Substitutions in an antibody Fv directed at YdhR

The starting design was an antibody Fv modelled against two helical stretches and the neighbouring loops of the putative monooxygenase YdhR. All structures and outcomes here are a structural model's predictions, plausible but untested by experiment.

Target sequence: MSYILQVDFPYHGPWGQEMAQAMEGLAHSIAEEPGLIWKIWTENQATQEAGGIYLFANISSAEAYLAMHSERLRNFGIPQVNGKIFAINQALTQIDRAPI

Starting design: VH: QVQLVQSGAEVKKPGASVKVSCKASGYKITFYPMHWVRQAPGQGLEWMGYINPNNGETSYHQNFKDRVTMTRDTSISTAYMELSRLRSDDTAVYYCARLRDGFVEKSPLDIWGQGTTVTVSS VL: DIVMSQSPSSLSASVGDRVTITCKSSQSLYSSKIQKDLLAWYQQKPGKSPKLLIYWADKLQSGVPDRFSGSGSGTDFTLTISSLQPEDFATYYCQQYYKEVTFGQGTKLEIK

Predicted complex (target, then binder):
């Protein structure tokens, strides 16, 4: 049973292509995270936030990642990381045609 | 627009200390570890260590561990490297260099300061 | 420390030549955490700072001409310049960032 991890945190840039260049190495590391199926990187310059939406194969992988990633971000000056883990309502999700 | 600008050349006597500054512009220094690399005349590149500018944590190469101190002042976006008990074989160009990728500790170095020449002679 | 050995120490070549420089590490540089070899190549001209050319052994840094390429894996790596240009005369360094950074001793490329 797969789980969604939702992450957001205060973030003041860089944005867009500059963000992609700065985070290329981190993105490759995340791609190999145990239990991760995919991640969508999110950014909102208007509200000064960044984050991600993750699909994990199991809840223990999502929890382990959230703990590690929160600590990683704290070590680089992002002290407040909001993370929430949700089970997926499969029946509703299929009606709305999510590719999962 | 991302750049590292280092302090000017220094001439020192053996036994003295030198403190080199490295001012960053165009990016937030807390997202990237700052490395220090030196190059003696006609020689290759020698890694000295790094600092995480957010929390001040450092890692020094064993050859410098007893003599080097790396610090930073995030309010002015500046990193510092101080080398004490200087010897003639410390004569070199000293570079600060930033990791290419933010939020990681292992990445190549893509932005380099212009270098600071330190000459140690009696 | 991981020892990085470059070959040759120097070479002379003509404009238009294909040049290869090799780099060997004393242990594997492959990171299973990102499935990449943590090896970079730098160019340094006299009086200038090093310039990053290649990272992850084979990935070209933005803004670097595509006549530069990297290859290899594990412990054996190669930098290739497919058609040498006058501005390519420099010293080239490999560097590992798998553990505490170490550099190769350098390869000086001269025009002849």
């Amino acid at each position: 049973m797969s789980y969604i991890l939702q992450v957001d945190f205060p973030y003041h840039g860089p944005w867009g292509q500059e963000m992609a260049q700065a985070m290329e190495g981190l993105a490759h590391s995340i791609a190999e995270e145990p239990g991760l199926i995919w991640k969508i990187w999110t950014e909102n310059q208007a509200t000064q936030e960044a984050g991600g939406i993750y699909l994990f194969a199991n809840i223990s992988s999502a929890e382990a990642y959230l703990a590690m990633h929160s600590e990683r971000l704290r070590n680089f000056g992002i002290p407040q990381v909001n993370g929430k883990i949700f089970a997926i309502n499969q029946a509703l999700t299929q009606i709305d045609r999510a590719p999962i | 627009q991302v750049q590292l600008v280092q302090s000017g050349a220094e001439v020192k006597k053996p036994g003295a200390s030198v403190k080199v500054s490295c001012k960053a512009s165009g990016y937030k220094i807390t997202f990237y570890p700052m490395h220090w690399v030196r190059q003696a005349p006609g020689q290759g590149l020698e890694w000295m260590g790094y600092i995480n500018p957010n929390n001040g944590e450092t890692s020094y190469h064993q050859n410098f561990k007893d003599r080097v101190t790396m610090t930073r002042d995030t309010s002015i976006s500046t990193a510092y490297m101080e080398l004490s008990r200087l010897r003639s074989d410390d004569t070199a160009v000293y570079y600060c260099a930033r990791l290419r990728d933010g939020f990681v500790e292992k990445s190549p170095l893509d932005i380099w300061g212009q270098g600071t020449t330190v000459t140690v002679s009696s | 420390d991981i020892v990085m050995s470059q070959s040759p120490s120097s070479l002379s070549a003509s404009v238009g030549d294909r040049v290869t420089i090799t780099c060997k590490s004393s242990q594997s540089l492959y990171s299973s955490k990102i499935q990449k070899d943590l090896l970079a190549w730098y160019q340094q001209k006299p009086g200038k700072s090093p310039k990053l050319l290649i990272y992850w052994a084979d990935k070209l840094q933005s803004g670097v001409p595509d006549r530069f390429s990297g290859s290899g894996s594990g412990t054996d790596f190669t930098l290739t310049i497919s058609s040498l240009q006058p501005e390519d005369f420099a010293t080239y360094y490999c560097q590992q960032y798998y553990k505490e950074v170490t550099f190769g001793q350098g390869t000086k490329l001269e025009i002849k």

Numbering runs sequentially along each chain, without an antibody scheme. From CDR-H3, heavy-chain Phe103 lay against target Met23, Leu73, Phe76 and Ile78, while CDR-H1 met target Tyr11 and Phe76, and CDR-H2 followed target Arg74 to Phe76. The light chain covered the helix face from target Glu24 to Glu32, and both chains formed salt bridges to Glu24. This design was the first lead.

The first mutant was heavy-chain p.Asn52Tyr/p.Phe103Tyr. Asn52 had hydrogen-bonded to the backbone of target Asn75, and Phe103 had occupied the hydrophobic patch around target Phe76. Predicted binding was about the same, so the lead stayed. Tyr52 bonded to the target Phe76 backbone and Tyr103 added target Tyr11 and Leu26, but heavy-chain Asn54 lost its hydrogen bonds to the target backbone. Gains and losses may have cancelled.

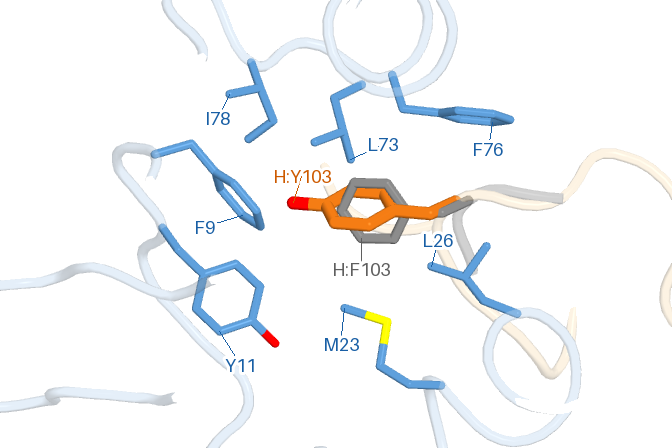
Heavy-chain p.Phe103Tyr among target Tyr11, Met23, Leu26 and Phe76, with the old side chain gray, the new one orange and the target blue. Throughout, dashed lines are the polar contacts of just the one model drawn; the text goes by what most predictions agree on, which may be fewer bonds.

In heavy-chain p.Lys28Val/p.Pro33Leu, both in CDR-H1, the lysine had lacked a stable partner and the proline had rested on target Phe76. The mutant was far superior by the score and became the current lead. Val28 grazed target Gly13, and Leu33 stayed on Phe76. Leucine may have fitted the ring better or relaxed the loop, but the contacts hardly explained so large a gain, and neither substitution was tested alone.

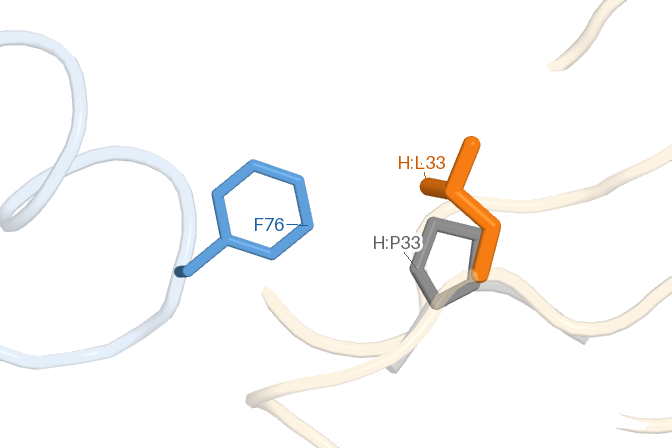
Heavy-chain p.Pro33Leu beside target Phe76.

Heavy-chain p.Phe31Leu replaced a CDR-H1 ring that lay against target Tyr11 and Ile78. Predicted binding was weaker than for the current lead. Leu31 only brushed target Tyr11, Gly13, Pro14 and Phe76, suggesting that a smaller aliphatic group could not span the surface the ring had covered.

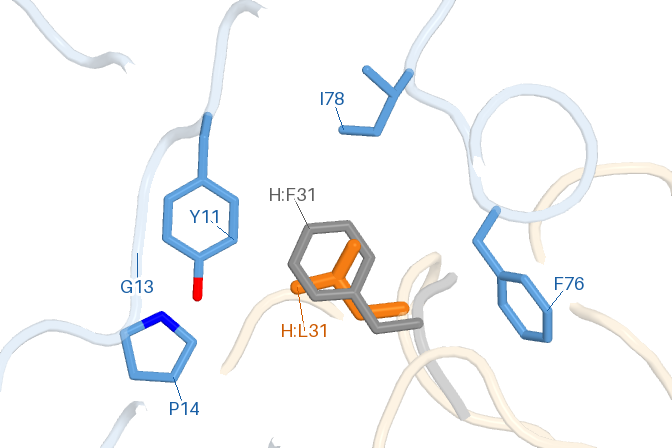
Heavy-chain p.Phe31Leu near target Tyr11, Pro14 and Ile78.

Heavy-chain p.Asp101Asn neutralised a CDR-H3 residue that hydrogen-bonded to the backbone of target Gly25, close to the like charge of target Glu24. By the score it was far inferior. Asn101 still touched Gly25 but lost the hydrogen bond, which probably mattered more than any relief from repulsion.

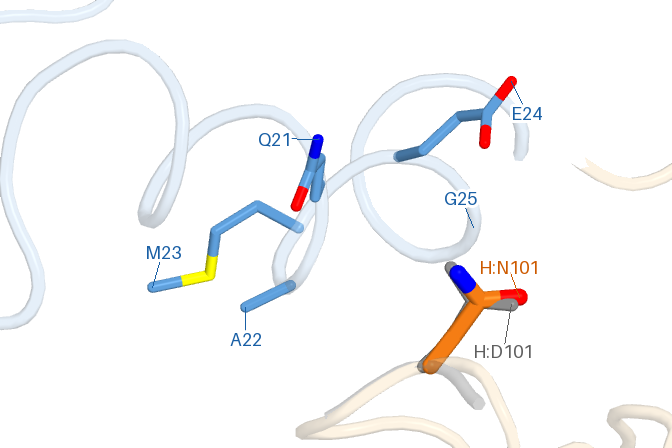
Heavy-chain p.Asp101Asn beside target Glu24 and Gly25.

Heavy-chain p.Arg100Tyr, in CDR-H3, came with light-chain p.Lys59Arg, in CDR-L2. Both old residues had formed salt bridges with target Glu24. Predicted binding was much weaker. The mutant could not be placed reliably on the target, so its contacts were unknown. Disturbed charge pairing at Glu24 was a plausible cause.

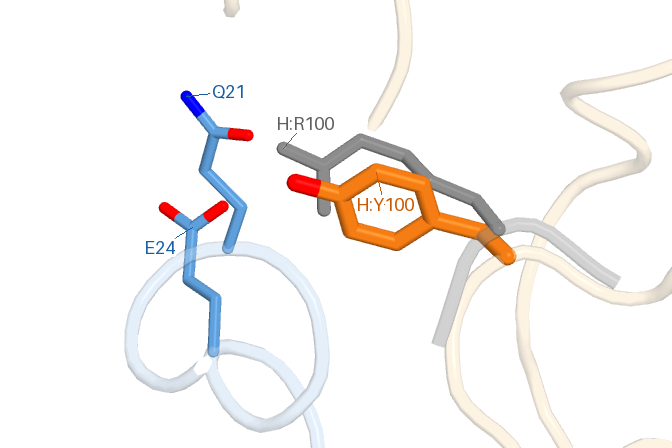
Heavy-chain p.Arg100Tyr, laid onto the earlier design's pose, with target Gln21 and Glu24.

Next, heavy-chain p.Gly102Trp was paired with light-chain p.Lys36Asn. The CDR-H3 glycine had bonded backbone to backbone with target Ala22, and the CDR-L1 lysine had leaned on target His28. This pair was far inferior by the score. Trp102 kept the bond and added packing on target Tyr11, Pro14, Ala22 and Met23, while Asn36 scarcely reached His28. Crowding by the indole or the loosened His28 contact could have been responsible.

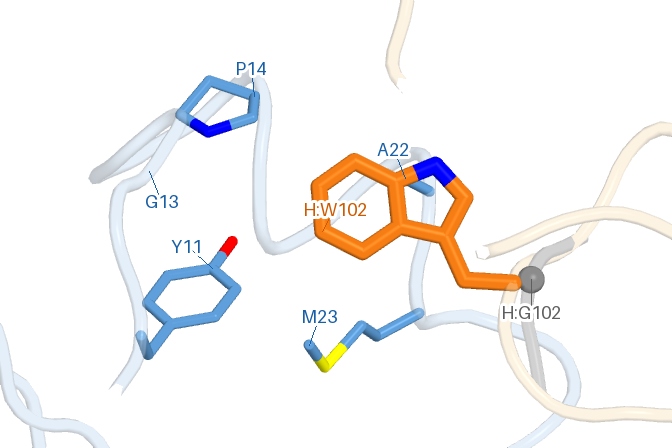
Heavy-chain p.Gly102Trp among target Tyr11, Pro14, Ala22 and Met23.

Light-chain p.Lys33Arg altered a CDR-L1 residue in glancing contact with target His28, Ser29 and Glu32. Predicted binding weakened. Arg33 formed a salt bridge with target Glu33 and touched target Met68. Reaching these partners may have required a less favorable pose, since the new contacts alone did not explain the loss.

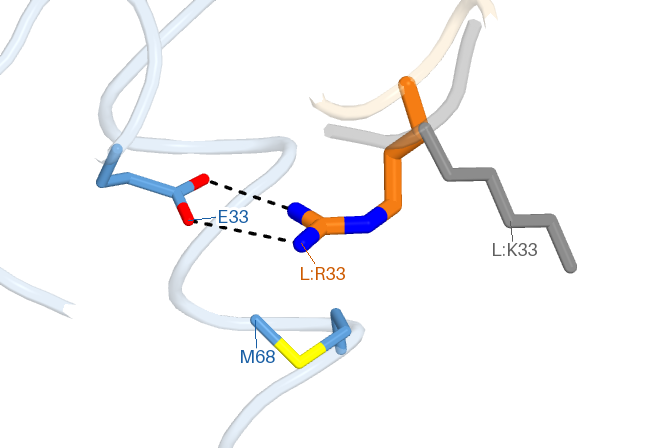
Light-chain p.Lys33Arg with target Glu33 and Met68, the old binder laid onto the new pose.

Heavy-chain p.Asn52Leu was combined with light-chain p.Tyr30Phe. The CDR-H2 asparagine had bonded to the target Asn75 backbone, whereas the CDR-L1 tyrosine had no lasting contact. The mutant was superior by the score, and both substitutions were carried forward. Leu52 packed against target Asn75 and Phe76, heavy-chain Leu33 left Phe76, and light-chain Phe30 remained unengaged. Nonpolar packing may have suited position 52 better than a hydrogen bond, though the two effects were not separated.

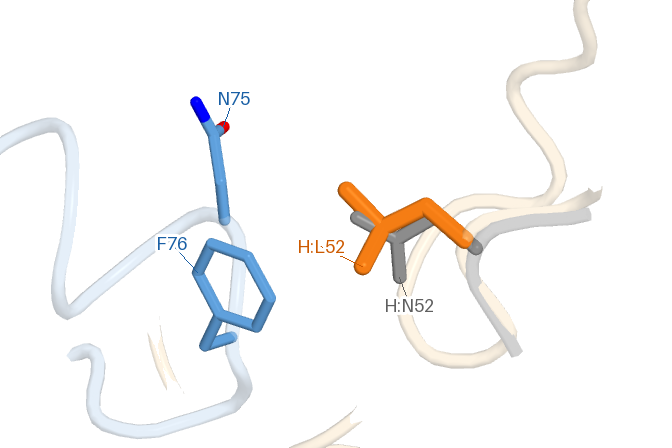
Heavy-chain p.Asn52Leu beside target Asn75 and Phe76.

Heavy-chain p.Arg100Tyr returned, now with the framework substitution light-chain p.Tyr55Gln. The old residues had held target Glu24 by a salt bridge and a hydrogen bond, respectively. Against the current lead, predicted binding was far weaker. Tyr100 offered Glu24 a neutral hydrogen bond and Gln55 made no consistent contact, probably leaving the carboxylate poorly compensated.

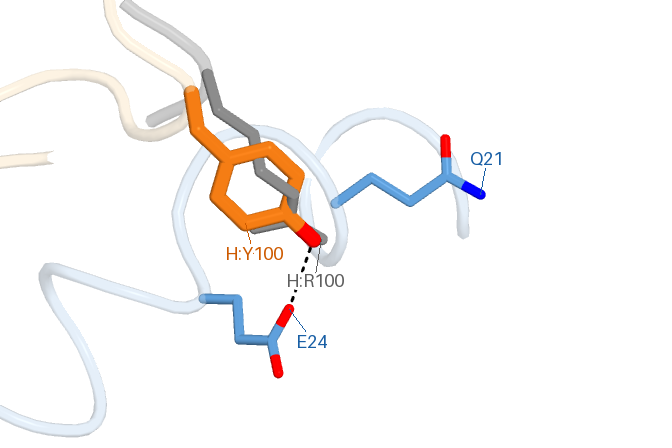
Heavy-chain p.Arg100Tyr near target Gln21 and Glu24.

Heavy-chain p.Gly102Leu with light-chain p.Tyr55Phe changed the hydrogen-bond partners of target Ala22 and Glu24, respectively. The mutant was about level by the score and was not kept. Leu102 retained the backbone bond and packed against target Ala22 and Met23, while Phe55, lacking the hydroxyl, only skimmed Glu24. The added packing may have offset the lost bond, or both changes may have mattered little.

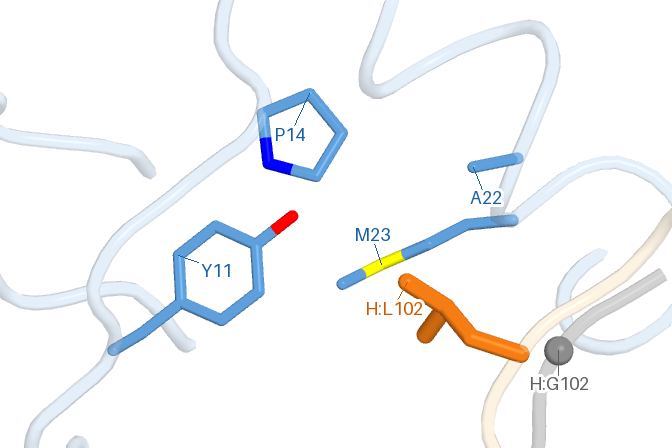
Heavy-chain p.Gly102Leu beside target Ala22 and Met23.

Heavy-chain p.Phe31Asp put a carboxylate where the ring had met target Tyr11 and Ile78. It proved inferior by the score. Asp31 made only faint contact with target Gly13 and Phe76, and a short, charged side chain seemed a poor match for this largely nonpolar surface.

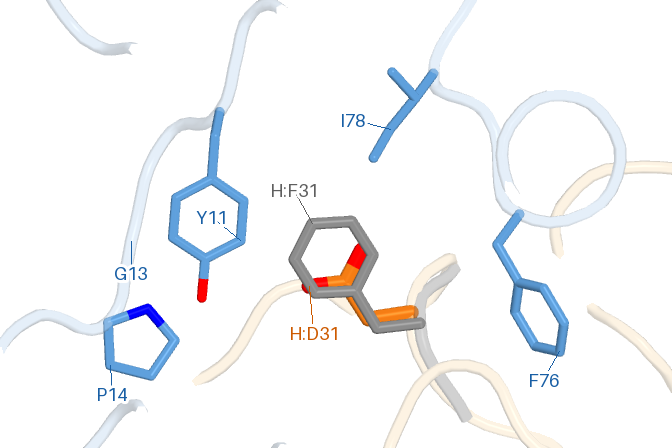
Heavy-chain p.Phe31Asp near target Tyr11, Gly13, Phe76 and Ile78.

Heavy-chain p.Phe31Met/p.Asn54Leu replaced the same ring along with the CDR-H2 amide that bonded to the backbone of target Arg74 and Asn75. Much weaker binding was predicted. Met31 lay on target Pro14 instead of Tyr11 and Ile78. Leu54 still packed along target Asn75 to Gly77, but its side chain could form no hydrogen bonds. Either loss could have contributed.

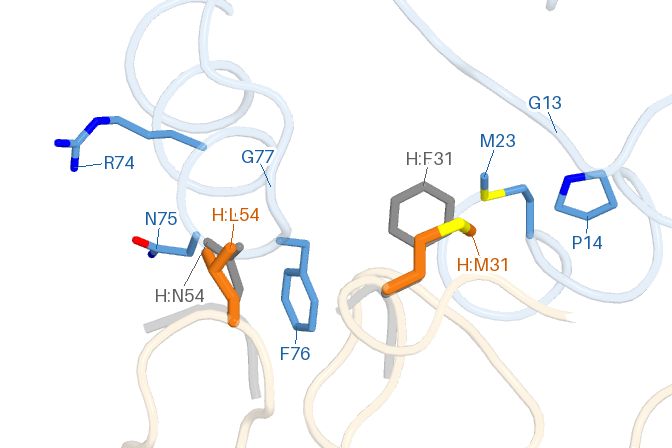
Heavy-chain p.Phe31Met/p.Asn54Leu with target Pro14 and Arg74 to Gly77.

In heavy-chain p.Asp101Glu/p.Val104Thr, both in CDR-H3, the aspartate had bonded to the target Gly25 backbone and the valine had rested on target Leu26. The score placed this mutant far below the current lead. Glu101 kept the bond and remained near target Glu24, while Thr104 and heavy-chain Phe103 both lost Leu26. A polar group at the hydrophobic patch, or a longer acid displacing the loop, might have been the cause.

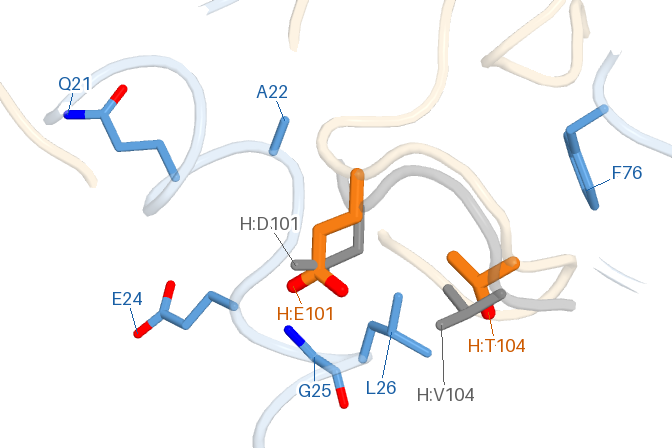
Heavy-chain p.Asp101Glu/p.Val104Thr with target Glu24, Gly25, Leu26 and Phe76.

Light-chain p.Ile34Met/p.Tyr55Arg changed a CDR-L1 residue lying on target His28 and Ser29, and the tyrosine bonded to target Glu24. Predicted binding was essentially unchanged, and the current lead stood. Met34 touched target Gly25 and Ser29. Arg55 gained a salt bridge to Glu24 as light-chain Lys59 lost its own, so one cation apparently just replaced another.

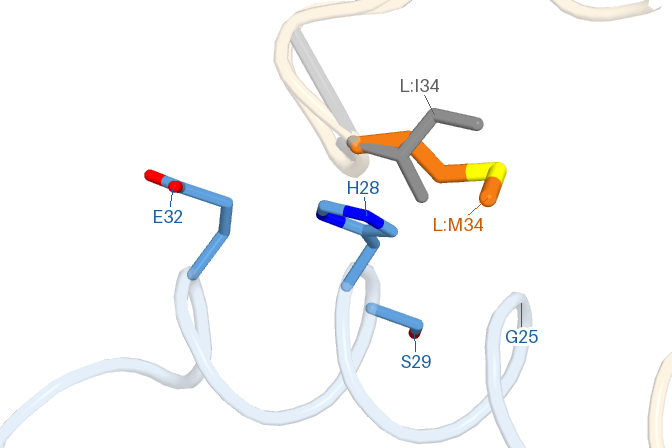
Light-chain p.Ile34Met near target Gly25, His28 and Ser29.

Heavy-chain p.Phe31Tyr added a hydroxyl to the ring against target Tyr11 and Ile78. Predicted binding was stronger, and this mutant became the current lead. Tyr31 preserved both contacts and hydrogen-bonded to the backbone of target His12. The gain likely came from adding a polar anchor while keeping the aromatic packing that leucine, aspartate and methionine had given up.

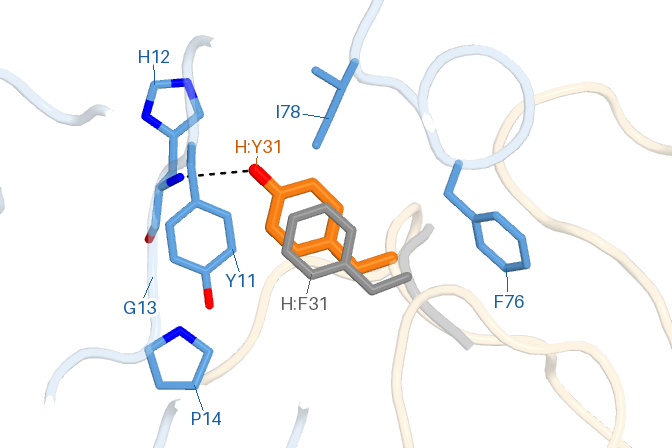
Heavy-chain p.Phe31Tyr with target Tyr11, His12 and Ile78.

Heavy-chain p.Tyr31Lys/p.Leu52Phe exchanged that tyrosine and the leucine lying on target Asn75 and Phe76. The result was far inferior by the score. Lys31 reached target Ile78 and the Phe76 backbone but lost Tyr11 and His12, and Phe52 kept only Phe76. Loss of the ring at position 31 fitted the earlier pattern, although Phe52 may have shared the cost.

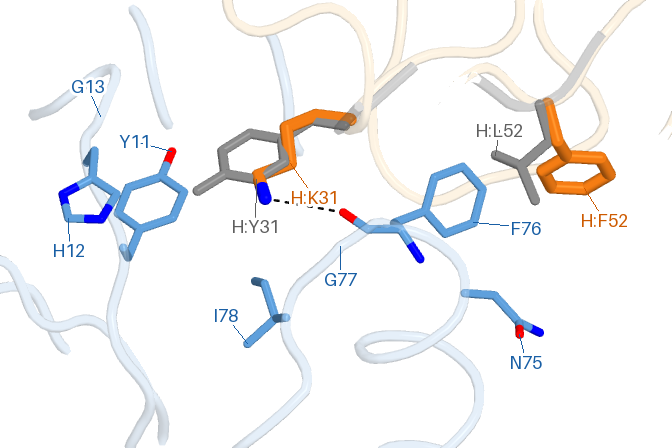
Heavy-chain p.Tyr31Lys/p.Leu52Phe among target Tyr11, His12, Asn75, Phe76 and Ile78.

Light-chain p.Lys33Glu reversed a charge that lightly touched target His28, Ser29 and Glu32. The score hardly moved, and the substitution was not kept. Glu33 of the light chain made the same marginal contacts, suggesting that charge mattered little at this edge in this pose.

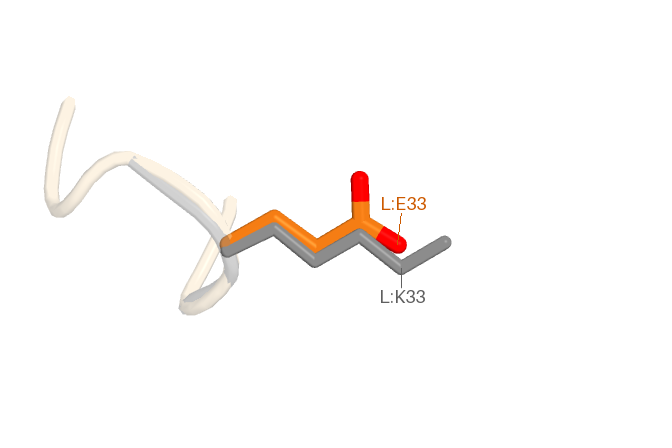
Light-chain p.Lys33Glu, with no target residue close enough to be drawn.

Heavy-chain p.Leu52Trp/p.Phe103Ala enlarged the residue on target Asn75 and Phe76 and removed the ring touching target Tyr11, Met23, Leu73, Phe76 and Ile78. Predicted binding was weaker. Trp52 kept the leucine's partners, but Ala103 reached only Phe76, and heavy-chain Asn54 lost its bond to Asn75. The vacated hydrophobic patch was a likely cause, though not an isolated one.

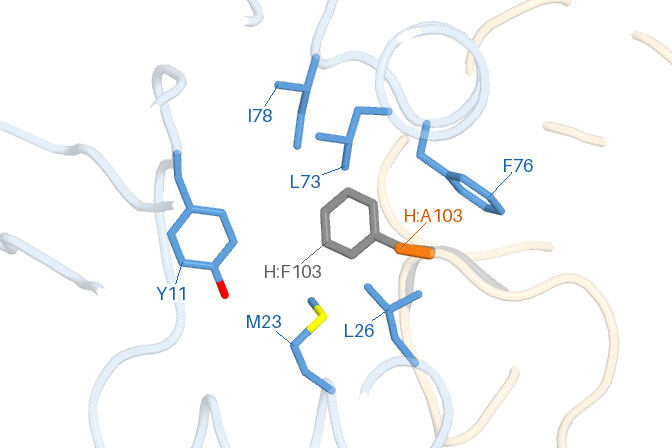
Heavy-chain p.Phe103Ala among target Tyr11, Met23, Leu73, Phe76 and Ile78.

The best design overall carried heavy-chain p.Lys28Val/p.Phe31Tyr/p.Pro33Leu/p.Asn52Leu and light-chain p.Tyr30Phe. It was far superior to the start by the score, and its interface was predicted with confidence.

Final design: VH: QVQLVQSGAEVKKPGASVKVSCKASGYVITYYLMHWVRQAPGQGLEWMGYILPNNGETSYHQNFKDRVTMTRDTSISTAYMELSRLRSDDTAVYYCARLRDGFVEKSPLDIWGQGTTVTVSS VL: DIVMSQSPSSLSASVGDRVTITCKSSQSLFSSKIQKDLLAWYQQKPGKSPKLLIYWADKLQSGVPDRFSGSGSGTDFTLTISSLQPEDFATYYCQQYYKEVTFGQGTKLEIK

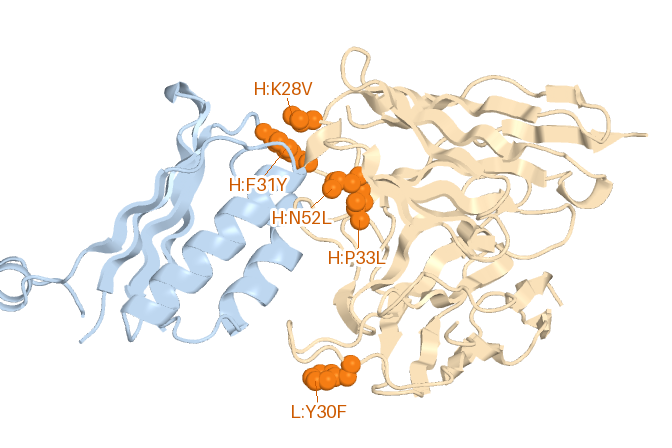
The final complex, with the target pale blue, the binder pale orange and the side chains that differ from the start as orange spheres.

On the target's nonpolar surface, the predictions favored an aromatic ring at heavy-chain 31, preferably tyrosine, to cover target Tyr11 and Ile78 and bond to the His12 backbone. They favored another at heavy-chain 103 for target Met23, Leu73 and Phe76, with heavy-chain Val104 on target Leu26. Heavy-chain Val28, Leu33 and Leu52 were also favored, though only as members of pairs. On the polar side, they favored heavy-chain Asn54 and Asp101 bonding to the target backbone, heavy-chain Arg100 and a light-chain cation pairing with target Glu24, and light-chain packing along target His28.

The changes to avoid, by these predictions, were non-aromatic residues at heavy-chain 31 and asparagine at heavy-chain 101. Paired substitutions also argued against tyrosine at heavy-chain 100, tryptophan at 102, alanine at 103 and threonine at 104. Added bulk or a new salt bridge did not by itself ensure stronger predicted binding.